Scientist: The target is the FKBP-type prolyl isomerase domain of trigger factor from Aromatoleum aromaticum, and the binder is a nanobody.

Target sequence: GDRVVIDFAGRKDGELFEGGKAQDFPFVIGAGSMLKDFESAVGGLKVGETKTFEMTFPEDYHAADLAGQKVEFEITVKGVEAPILP

Starting nanobody: QVQLVESGGGSVQPGESLRLSCQASGRDFSKFDMAWYRQAPGKQRELVARIGTKGITRYGDSAWGRFTISRDNTRNTVYLQMTSLNVEDTAVYYCNGVLVPKVAFLYGDEYWGRGTQVTVSS

Modelled complex:
Amino acid sequence: GDRVVIDFAGRKDGELFEGGKAQDFPFVIGAGSMLKDFESAVGGLKVGETKTFEMTFPEDYHAADLAGQKVEFEITVKGVEAPILP
Amino acid sequence: QVQLVESGGGSVQPGESLRLSCQASGRDFSKFDMAWYRQAPGKQRELVARIGTKGITRYGDSAWGRFTISRDNTRNTVYLQMTSLNVEDTAVYYCNGVLVPKVAFLYGDEYWGRGTQVTVSS
């Protein structure tokens, strides 16, 4: 449930793809909202750490140009925040 | 809130053609990746065709060469033109829409229609 803030850049065949790059993007780990391979790659990183990894989108992914395709992501973790209880 | 309503199903003979339509209600239709799926009795639901926000298409194995997916963003409608139909195409056909998330590694909000029956019999 931690909230993380990341920079990332994704490339298919060396070129950025739509939705593949952002800075200071926040999300909650474990919420079920993201592809598991991406979540696993982020979950192993410390604040300030950068990782490059390859990921293959599921064959049934909704984006026709990404489904089944191998891409490379570069991720930098900018921050980690514990959940704030309601 | 998005609702998807299919139409155009019916009974046809082998070799005939049929055009399915899916009308989307709500806003931002142009931001949806759209698809047709089908489910025959006793079988798992399978992808027939999908079309992205920029018009890129992908077809399931059963549809290759015979079916064409298209979209009209001014009418909030996605179509499936089916030709050379055979009895194996008998199924309930479902419209599917996914609101494209801001970033590619997130799942988008997914919506399903109730389906329209297509029956191919001699």
């Amino acid at each position: 449930g931690d909230r993380v803030v990341i920079d990332f850049a994704g490339r298919k065949d060396g070129e950025l793809f739509e939705g593949g790059k952002a800075q200071d993007f926040p999300f909650v780990i474990g919420a079920g909202s993201m592809l598991k391979d991406f979540e696993s790659a982020v979950g192993g990183l410390k604040v300030g750490e950068t990782k490059t990894f390859e990921m293959t989108f599921p064959e049934d992914y909704h984006a026709a140009d990404l489904a089944g395709q191998k891409v490379e992501f570069e991720i930098t973790v900018k921050g980690v925040e514990a959940p704030i209880l309601p | 809130q998005v609702q998807l309503v299919e139409s155009g199903g019916g009974s046809v003979q082998p070799g005939e053609s049929l055009r399915l339509s899916c009308q989307a209600s709500g806003r931002d239709f142009s931001k949806f990746d759209m698809a047709w799926y089908r489910q025959a009795p006793g079988k798992q639901r399978e992808l027939v065709a999908r079309i992205g926000t920029k018009g890129i298409t992908r077809y399931g194995d059963s549809a290759w060469g015979r079916f064409t997916i298209s979209r009209d963003n001014t009418r909030n409608t996605v179509y499936l033109q089916m030709t050379s139909l055979n009895v194996e195409d008998t199924a309930v056909y479902y419209c599917n829409g996914v609101l494209v998330p801001k970033v590619a590694f997130l799942y988008g909000d997914e919506y399903w229609g109730r389906g329209t029956q297509v029956t191919v019999s001699s």

How does the starting design sit?

Colleague: All structures and binding changes here are computational predictions, not observations. With each chain numbered sequentially, the nanobody's CDR3 residues Val103 to Tyr107 lie along a largely aromatic target surface that includes Phe8, Phe17, Phe25 and Phe38. Its Asp33, Arg50, Val98 and Val100 surround the target's His62. In CDR2, Lys54 and Arg58 form salt bridges with the target's Glu18 and Glu59.

Scientist: What happens in the first round, with K54R/Y107L?

Colleague: Predicted binding is essentially unchanged. Arg54 keeps the salt bridge to the target's Glu18. Leu107, like the tyrosine, rests against the target's Ser33, Met34 and Leu35 and makes a backbone hydrogen bond with that serine. Each replacement seems able to do the same job, and the starting design remains the current lead.

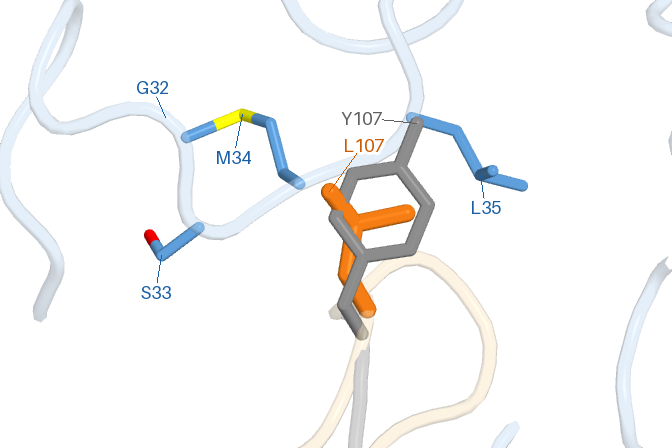
Y107L beside target residues Gly32 to Leu35, with the old side chain gray, the new one orange and the target blue. Throughout, dashed lines are the polar contacts of just the one model drawn; only those that persist from model to model count as bonds in the text.

Scientist: What about V98I, at the base of CDR3?

Colleague: It is predicted to bind worse and is dropped. Val98 touches the target's His62, but the isoleucine variant has no reliable placement. There may be little room for an extra carbon beside that ring.

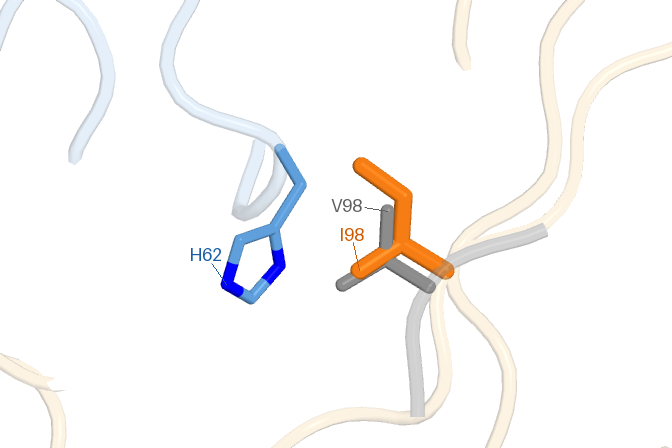
V98I beside the target's His62.

Scientist: And V100I/Y107F, both in CDR3?

Colleague: The predicted effect is negative, so neither edit is kept. Val100 also contacts the target's His62, while Tyr107 lies along the target's Ser33 to Leu35. The new complex is too uncertain to read, and this round alone cannot separate added bulk at 100 from the lost hydroxyl at 107.

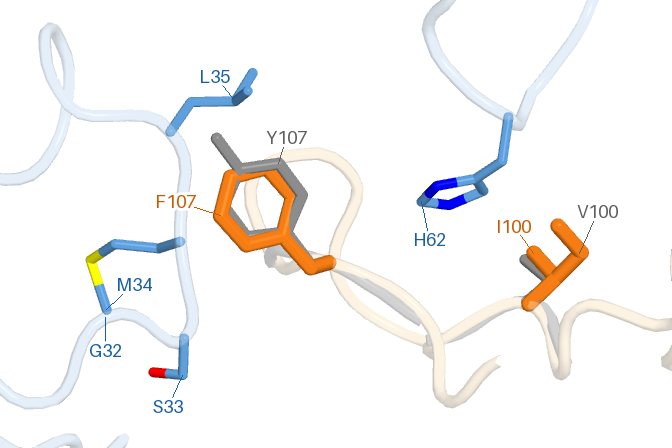
V100I/Y107F with the target's Gly32 to Leu35 and His62.

Scientist: How does D33S/L106K fare, in CDR1 and CDR3?

Colleague: That pair is predicted to bind better and becomes the current lead. The nanobody's Asp33 hydrogen-bonds to the target's His62; serine stays against that residue and bonds to its backbone. Lys106 keeps leucine's contact with the target's Met34 and its backbone hydrogen bond to Tyr61, but loses Phe25. Elsewhere, the nanobody's Phe105 trades the target's Phe73 for Phe27, and Arg50 leaves the target's Ala64. Removing a negative charge near the target's acidic Glu59, Asp60 and Asp65 might help, but neither edit can take the credit alone.

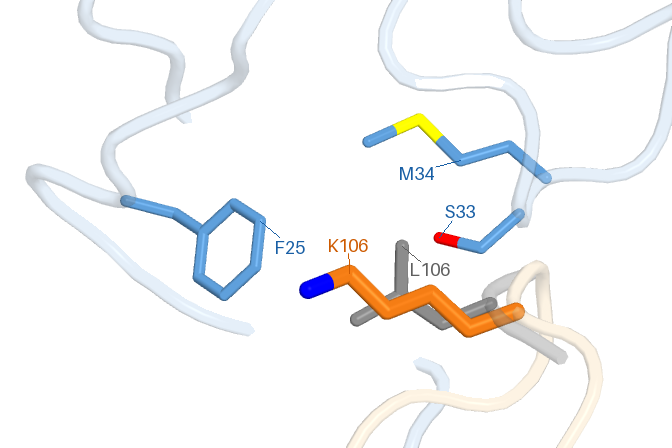
L106K with the target's Phe25, Ser33 and Met34.

Scientist: What does Y107F do by itself?

Colleague: The predicted effect is neutral, and tyrosine stays. Phenylalanine preserves the backbone bond to the target's Ser33 and the packing from there to Leu35, gaining Gly32 and losing Tyr61. Other contacts shift with no net benefit. The hydroxyl looks dispensable, which suggests V100I is the costly half of the earlier pair, although the background differs.

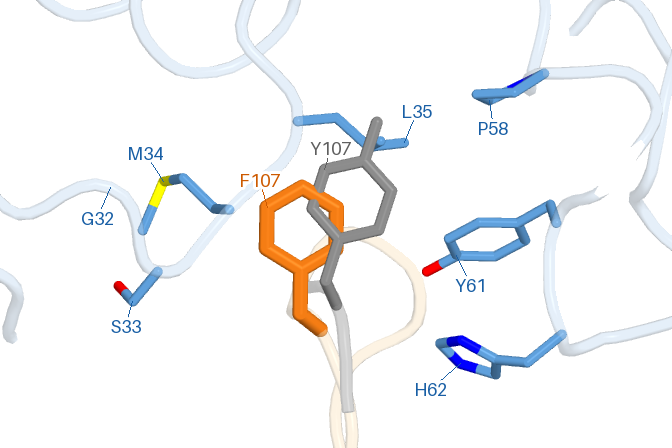
Y107F with the target's Gly32 to Leu35, Pro58, Tyr61 and His62.

Scientist: What comes of A104I, in the middle of CDR3?

Colleague: Predicted binding gets worse, so the edit is discarded. Ala104 nestles against the target's Phe17, Gly19 and Phe57, and its backbone hydrogen-bonds to Gly19 and Tyr61. Isoleucine gives no trustworthy structure. A branched side chain could plausibly push the backbone away from those partners.

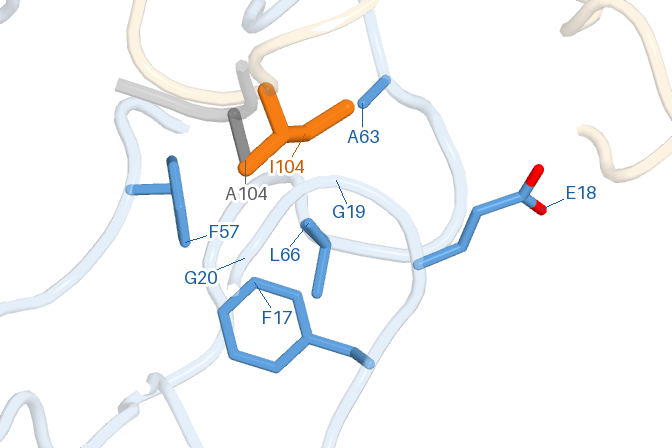
A104I among target residues including Phe17, Gly19 and Phe57.

Scientist: And R50H, in CDR2?

Colleague: The predicted effect is strongly negative, and arginine is retained. In the current lead, Arg50 lies against the target's His62; the histidine variant cannot be placed with confidence. Histidine is shorter and mostly uncharged, so it may lack both the reach and the positive charge that suit this acidic loop.

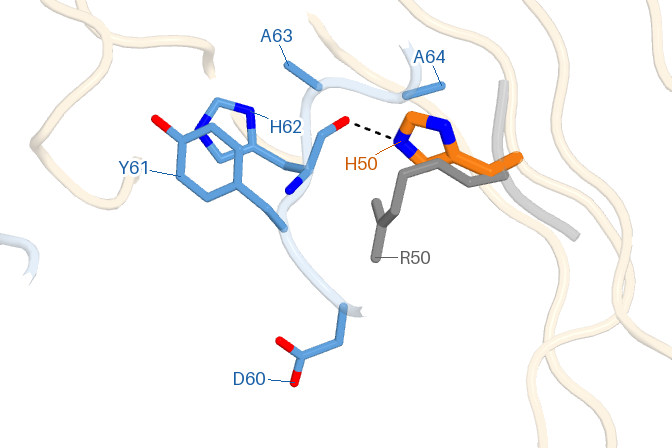
R50H beside the target's loop from Asp60 to Ala64.

Scientist: What does A104G give?

Colleague: It is predicted to bind worse, leaving the current lead in place. Glycine could in principle make the same backbone bonds, but it has no methyl to set against the target's Phe17 and Phe57, and it loosens the loop. The modelled complex is uncertain. With both a larger and a smaller residue losing, I infer that alanine is a close fit.

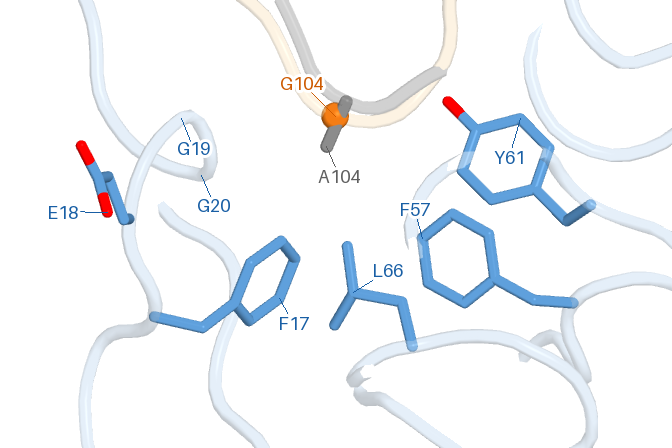
A104G among target residues including Phe17, Gly19, Phe57 and Tyr61.

Scientist: How about G108K, further along CDR3?

Colleague: That variant is predicted to bind far worse and is set aside. Gly108 only grazes the target's His62, and lysine yields no dependable arrangement. So slight a contact doesn't explain the loss. Perhaps the loop needs glycine's backbone freedom, or has no space for a side chain here.

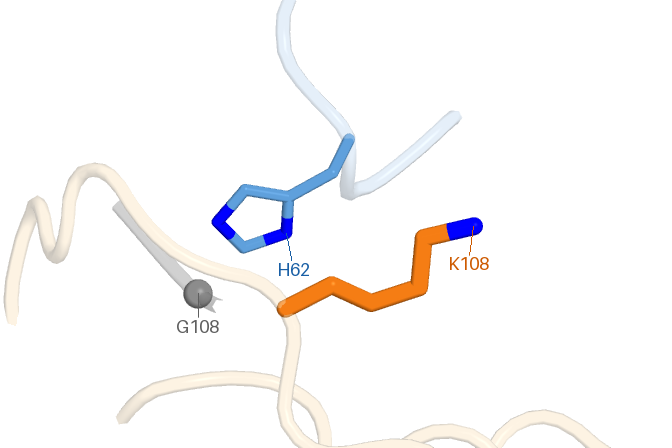
G108K near the target's His62.

Scientist: What is the outcome for V103I, also in CDR3?

Colleague: The predicted effect is positive, making this the current lead. Isoleucine meets the same target rings as valine, Phe8 and Phe25, and its extra carbon probably covers them more fully. Meanwhile the nanobody's Phe105 switches from the target's Phe27 back to Phe73, and its Leu47 and Arg58 pick up the target's Asp60 and Ala64, respectively. Those shifts also appear with Y107F, without a predicted gain, so local packing is the likelier explanation.

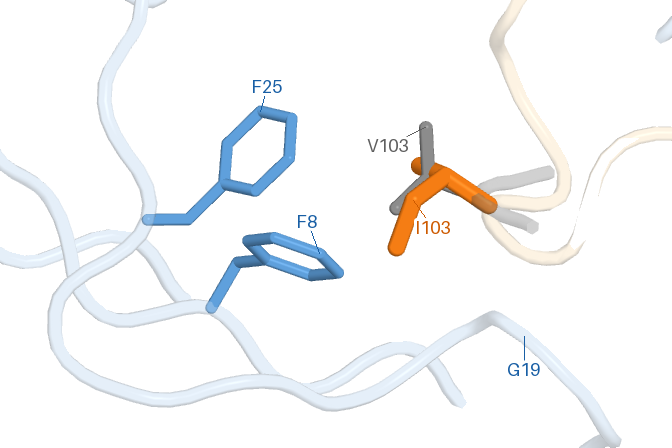
V103I with the target's Phe8, Gly19 and Phe25.

Scientist: And I103G/Y107P together?

Colleague: Predicted binding is much worse, and both edits are rejected. No convincing complex emerges. Glycine removes the side chain that covers the target's Phe8 and Phe25. Proline constrains the loop and has no amide hydrogen, which could disturb the backbone pairing with the target's Ser33. Either or both could be responsible.

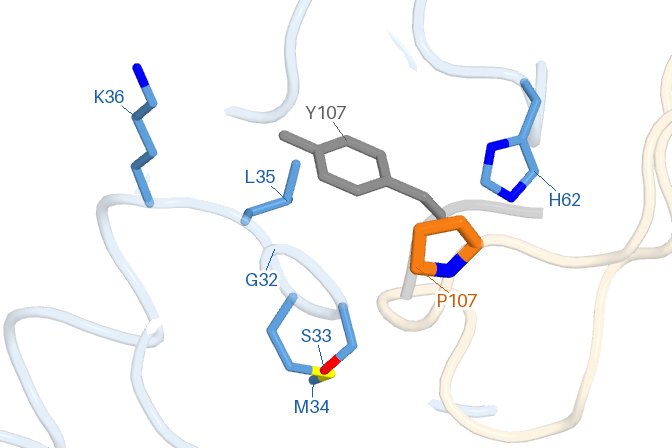
Y107P with the target's Gly32 to Lys36 and His62.

Scientist: What follows from K106I?

Colleague: The variant is predicted to bind better and takes over as the current lead. By this stage, Lys106 offers only its backbone hydrogen bond to the target's Tyr61. Isoleucine keeps that bond and restores contact with Phe25 and Met34, while the nanobody's Tyr107 gains the target's Gly32. A hydrophobic side chain seems to suit this greasy patch better than a charged one. That hints that D33S drives the earlier gain, though it is never tried alone.

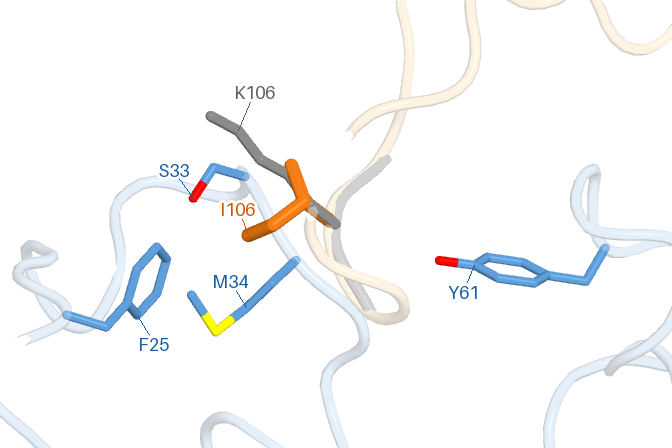
K106I with the target's Phe25, Ser33, Met34 and Tyr61.

Scientist: What does Y107L do on this background?

Colleague: The prediction hardly moves, so tyrosine stays. Leucine gives up the target's Gly32 but holds Ser33, Met34, Leu35 and the backbone hydrogen bond. An aromatic ring appears unnecessary, provided a sizeable hydrophobic group covers that stretch.

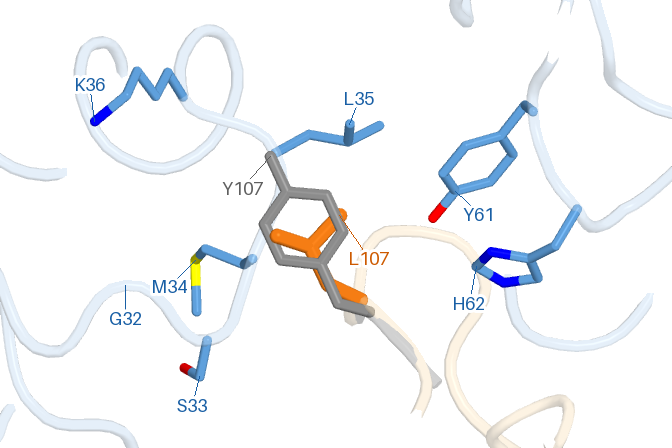
Y107L with the target's Gly32 to Lys36, Tyr61 and His62.

Scientist: How does R58K/V98A turn out, in CDR2 and CDR3?

Colleague: The predicted effect is strongly negative, and the pair is not carried forward. Lys58 preserves arginine's salt bridge to the target's Glu59 and its hydrogen bond to the Ala67 backbone, but loses the packing against Ala64 and Ala67. Ala98 still touches the target's His62, presumably with less surface, and Tyr107 loses the target's Gly32. Thinner packing may matter even when the polar bonds survive, but these modest changes don't fully explain so large a drop, or show which edit causes it.

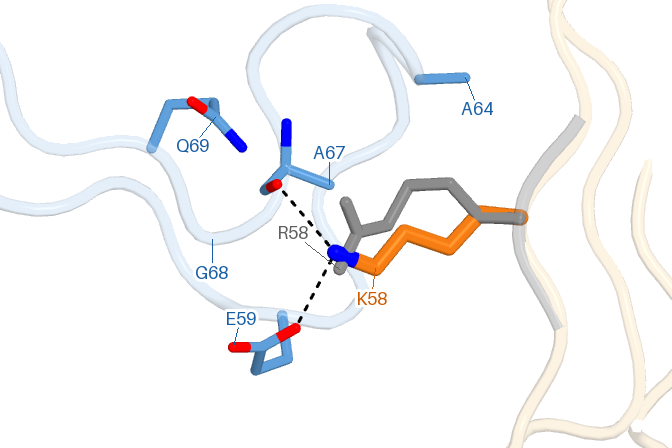
R58K with the target's Glu59, Ala64 and Ala67 to Gln69.

Scientist: And Y107F, now with isoleucine at 103 and 106?

Colleague: It is predicted to bind about as well as the current lead, which stands. Phenylalanine keeps the backbone bond and the contacts from the target's Gly32 to Leu35, and adds Tyr61. An extra contact need not bring a predicted gain.

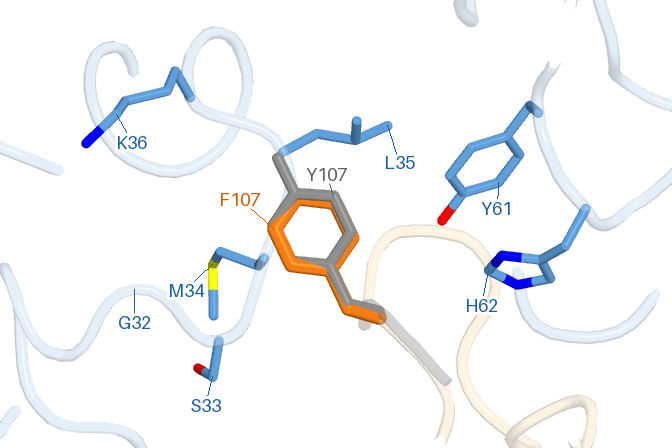
Y107F with the target's Gly32 to Lys36, Tyr61 and His62.

Scientist: What about S33H/R58S, in CDR1 and CDR2?

Colleague: The pair is predicted to bind far worse and is dropped. Its placement is unreliable, so I can only reason from the old contacts. Histidine puts a ring where the nanobody's small Ser33 meets the target's His62. Serine at 58 lacks the charge to pair with the target's Glu59 and probably the length to reach Ala67. The two effects cannot be separated.

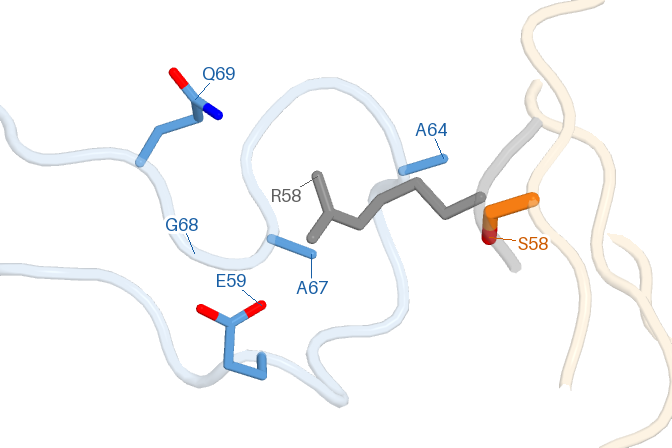
R58S with the target's Glu59, Ala64 and Ala67 to Gln69.

Scientist: And S33I alone?

Colleague: The predicted effect is sharply negative, so serine stays. Isoleucine's side chain cannot make serine's hydrogen bond to the backbone of the target's His62, and no credible structure results. Both aspartate and serine hydrogen-bond to that residue, so I infer that the site prefers something compact and polar.

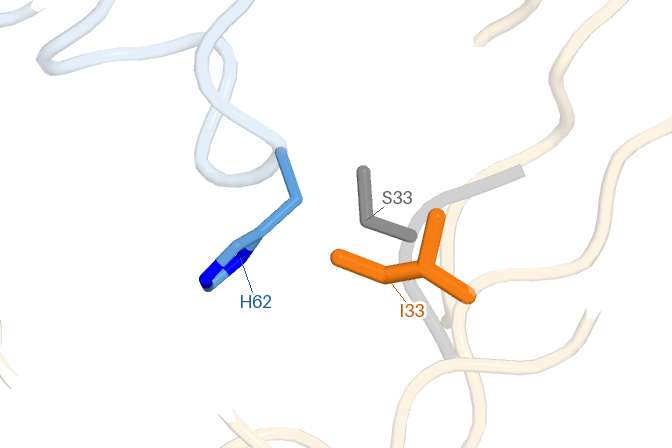
S33I beside the target's His62.

Scientist: Which design is best overall?

Colleague: The one carrying D33S/V103I/L106I relative to the start, with position 106 passing through lysine. It is predicted to bind far better than the starting design, and its modelled interface is moderately confident.

Final nanobody: QVQLVESGGGSVQPGESLRLSCQASGRDFSKFSMAWYRQAPGKQRELVARIGTKGITRYGDSAWGRFTISRDNTRNTVYLQMTSLNVEDTAVYYCNGVLVPKIAFIYGDEYWGRGTQVTVSS

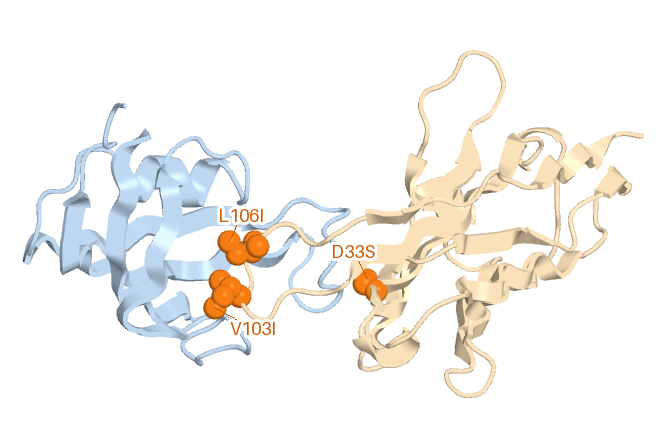
The final complex, with the target pale blue, the nanobody pale orange and side chains that differ from the start as orange spheres.

Scientist: So what does this target want from a binder?

Colleague: The predictions favor a hydrophobic CDR3 laid over its aromatic surface and held by backbone hydrogen bonds. Isoleucine suits nanobody positions 103 and 106, near the target's Phe8, Phe25 and Met34. Between them, 104 prefers alanine, and Phe105, though never varied, contacts a cluster of target phenylalanines. Position 107 accepts tyrosine, phenylalanine or leucine.

Around the target's His62, they favor a small polar residue at nanobody position 33, valines at 98 and 100, arginine at 50 and glycine at 108. Positive side chains at 54 and 58 pair with the target's Glu18 and Glu59; lysine or arginine serves at 54, while arginine is the safer choice at 58. Avoid added bulk around the target's His62, resizing the nanobody's Ala104, and charge at 106. Glycine at 103 and proline at 107 also look risky, though they are only tried together.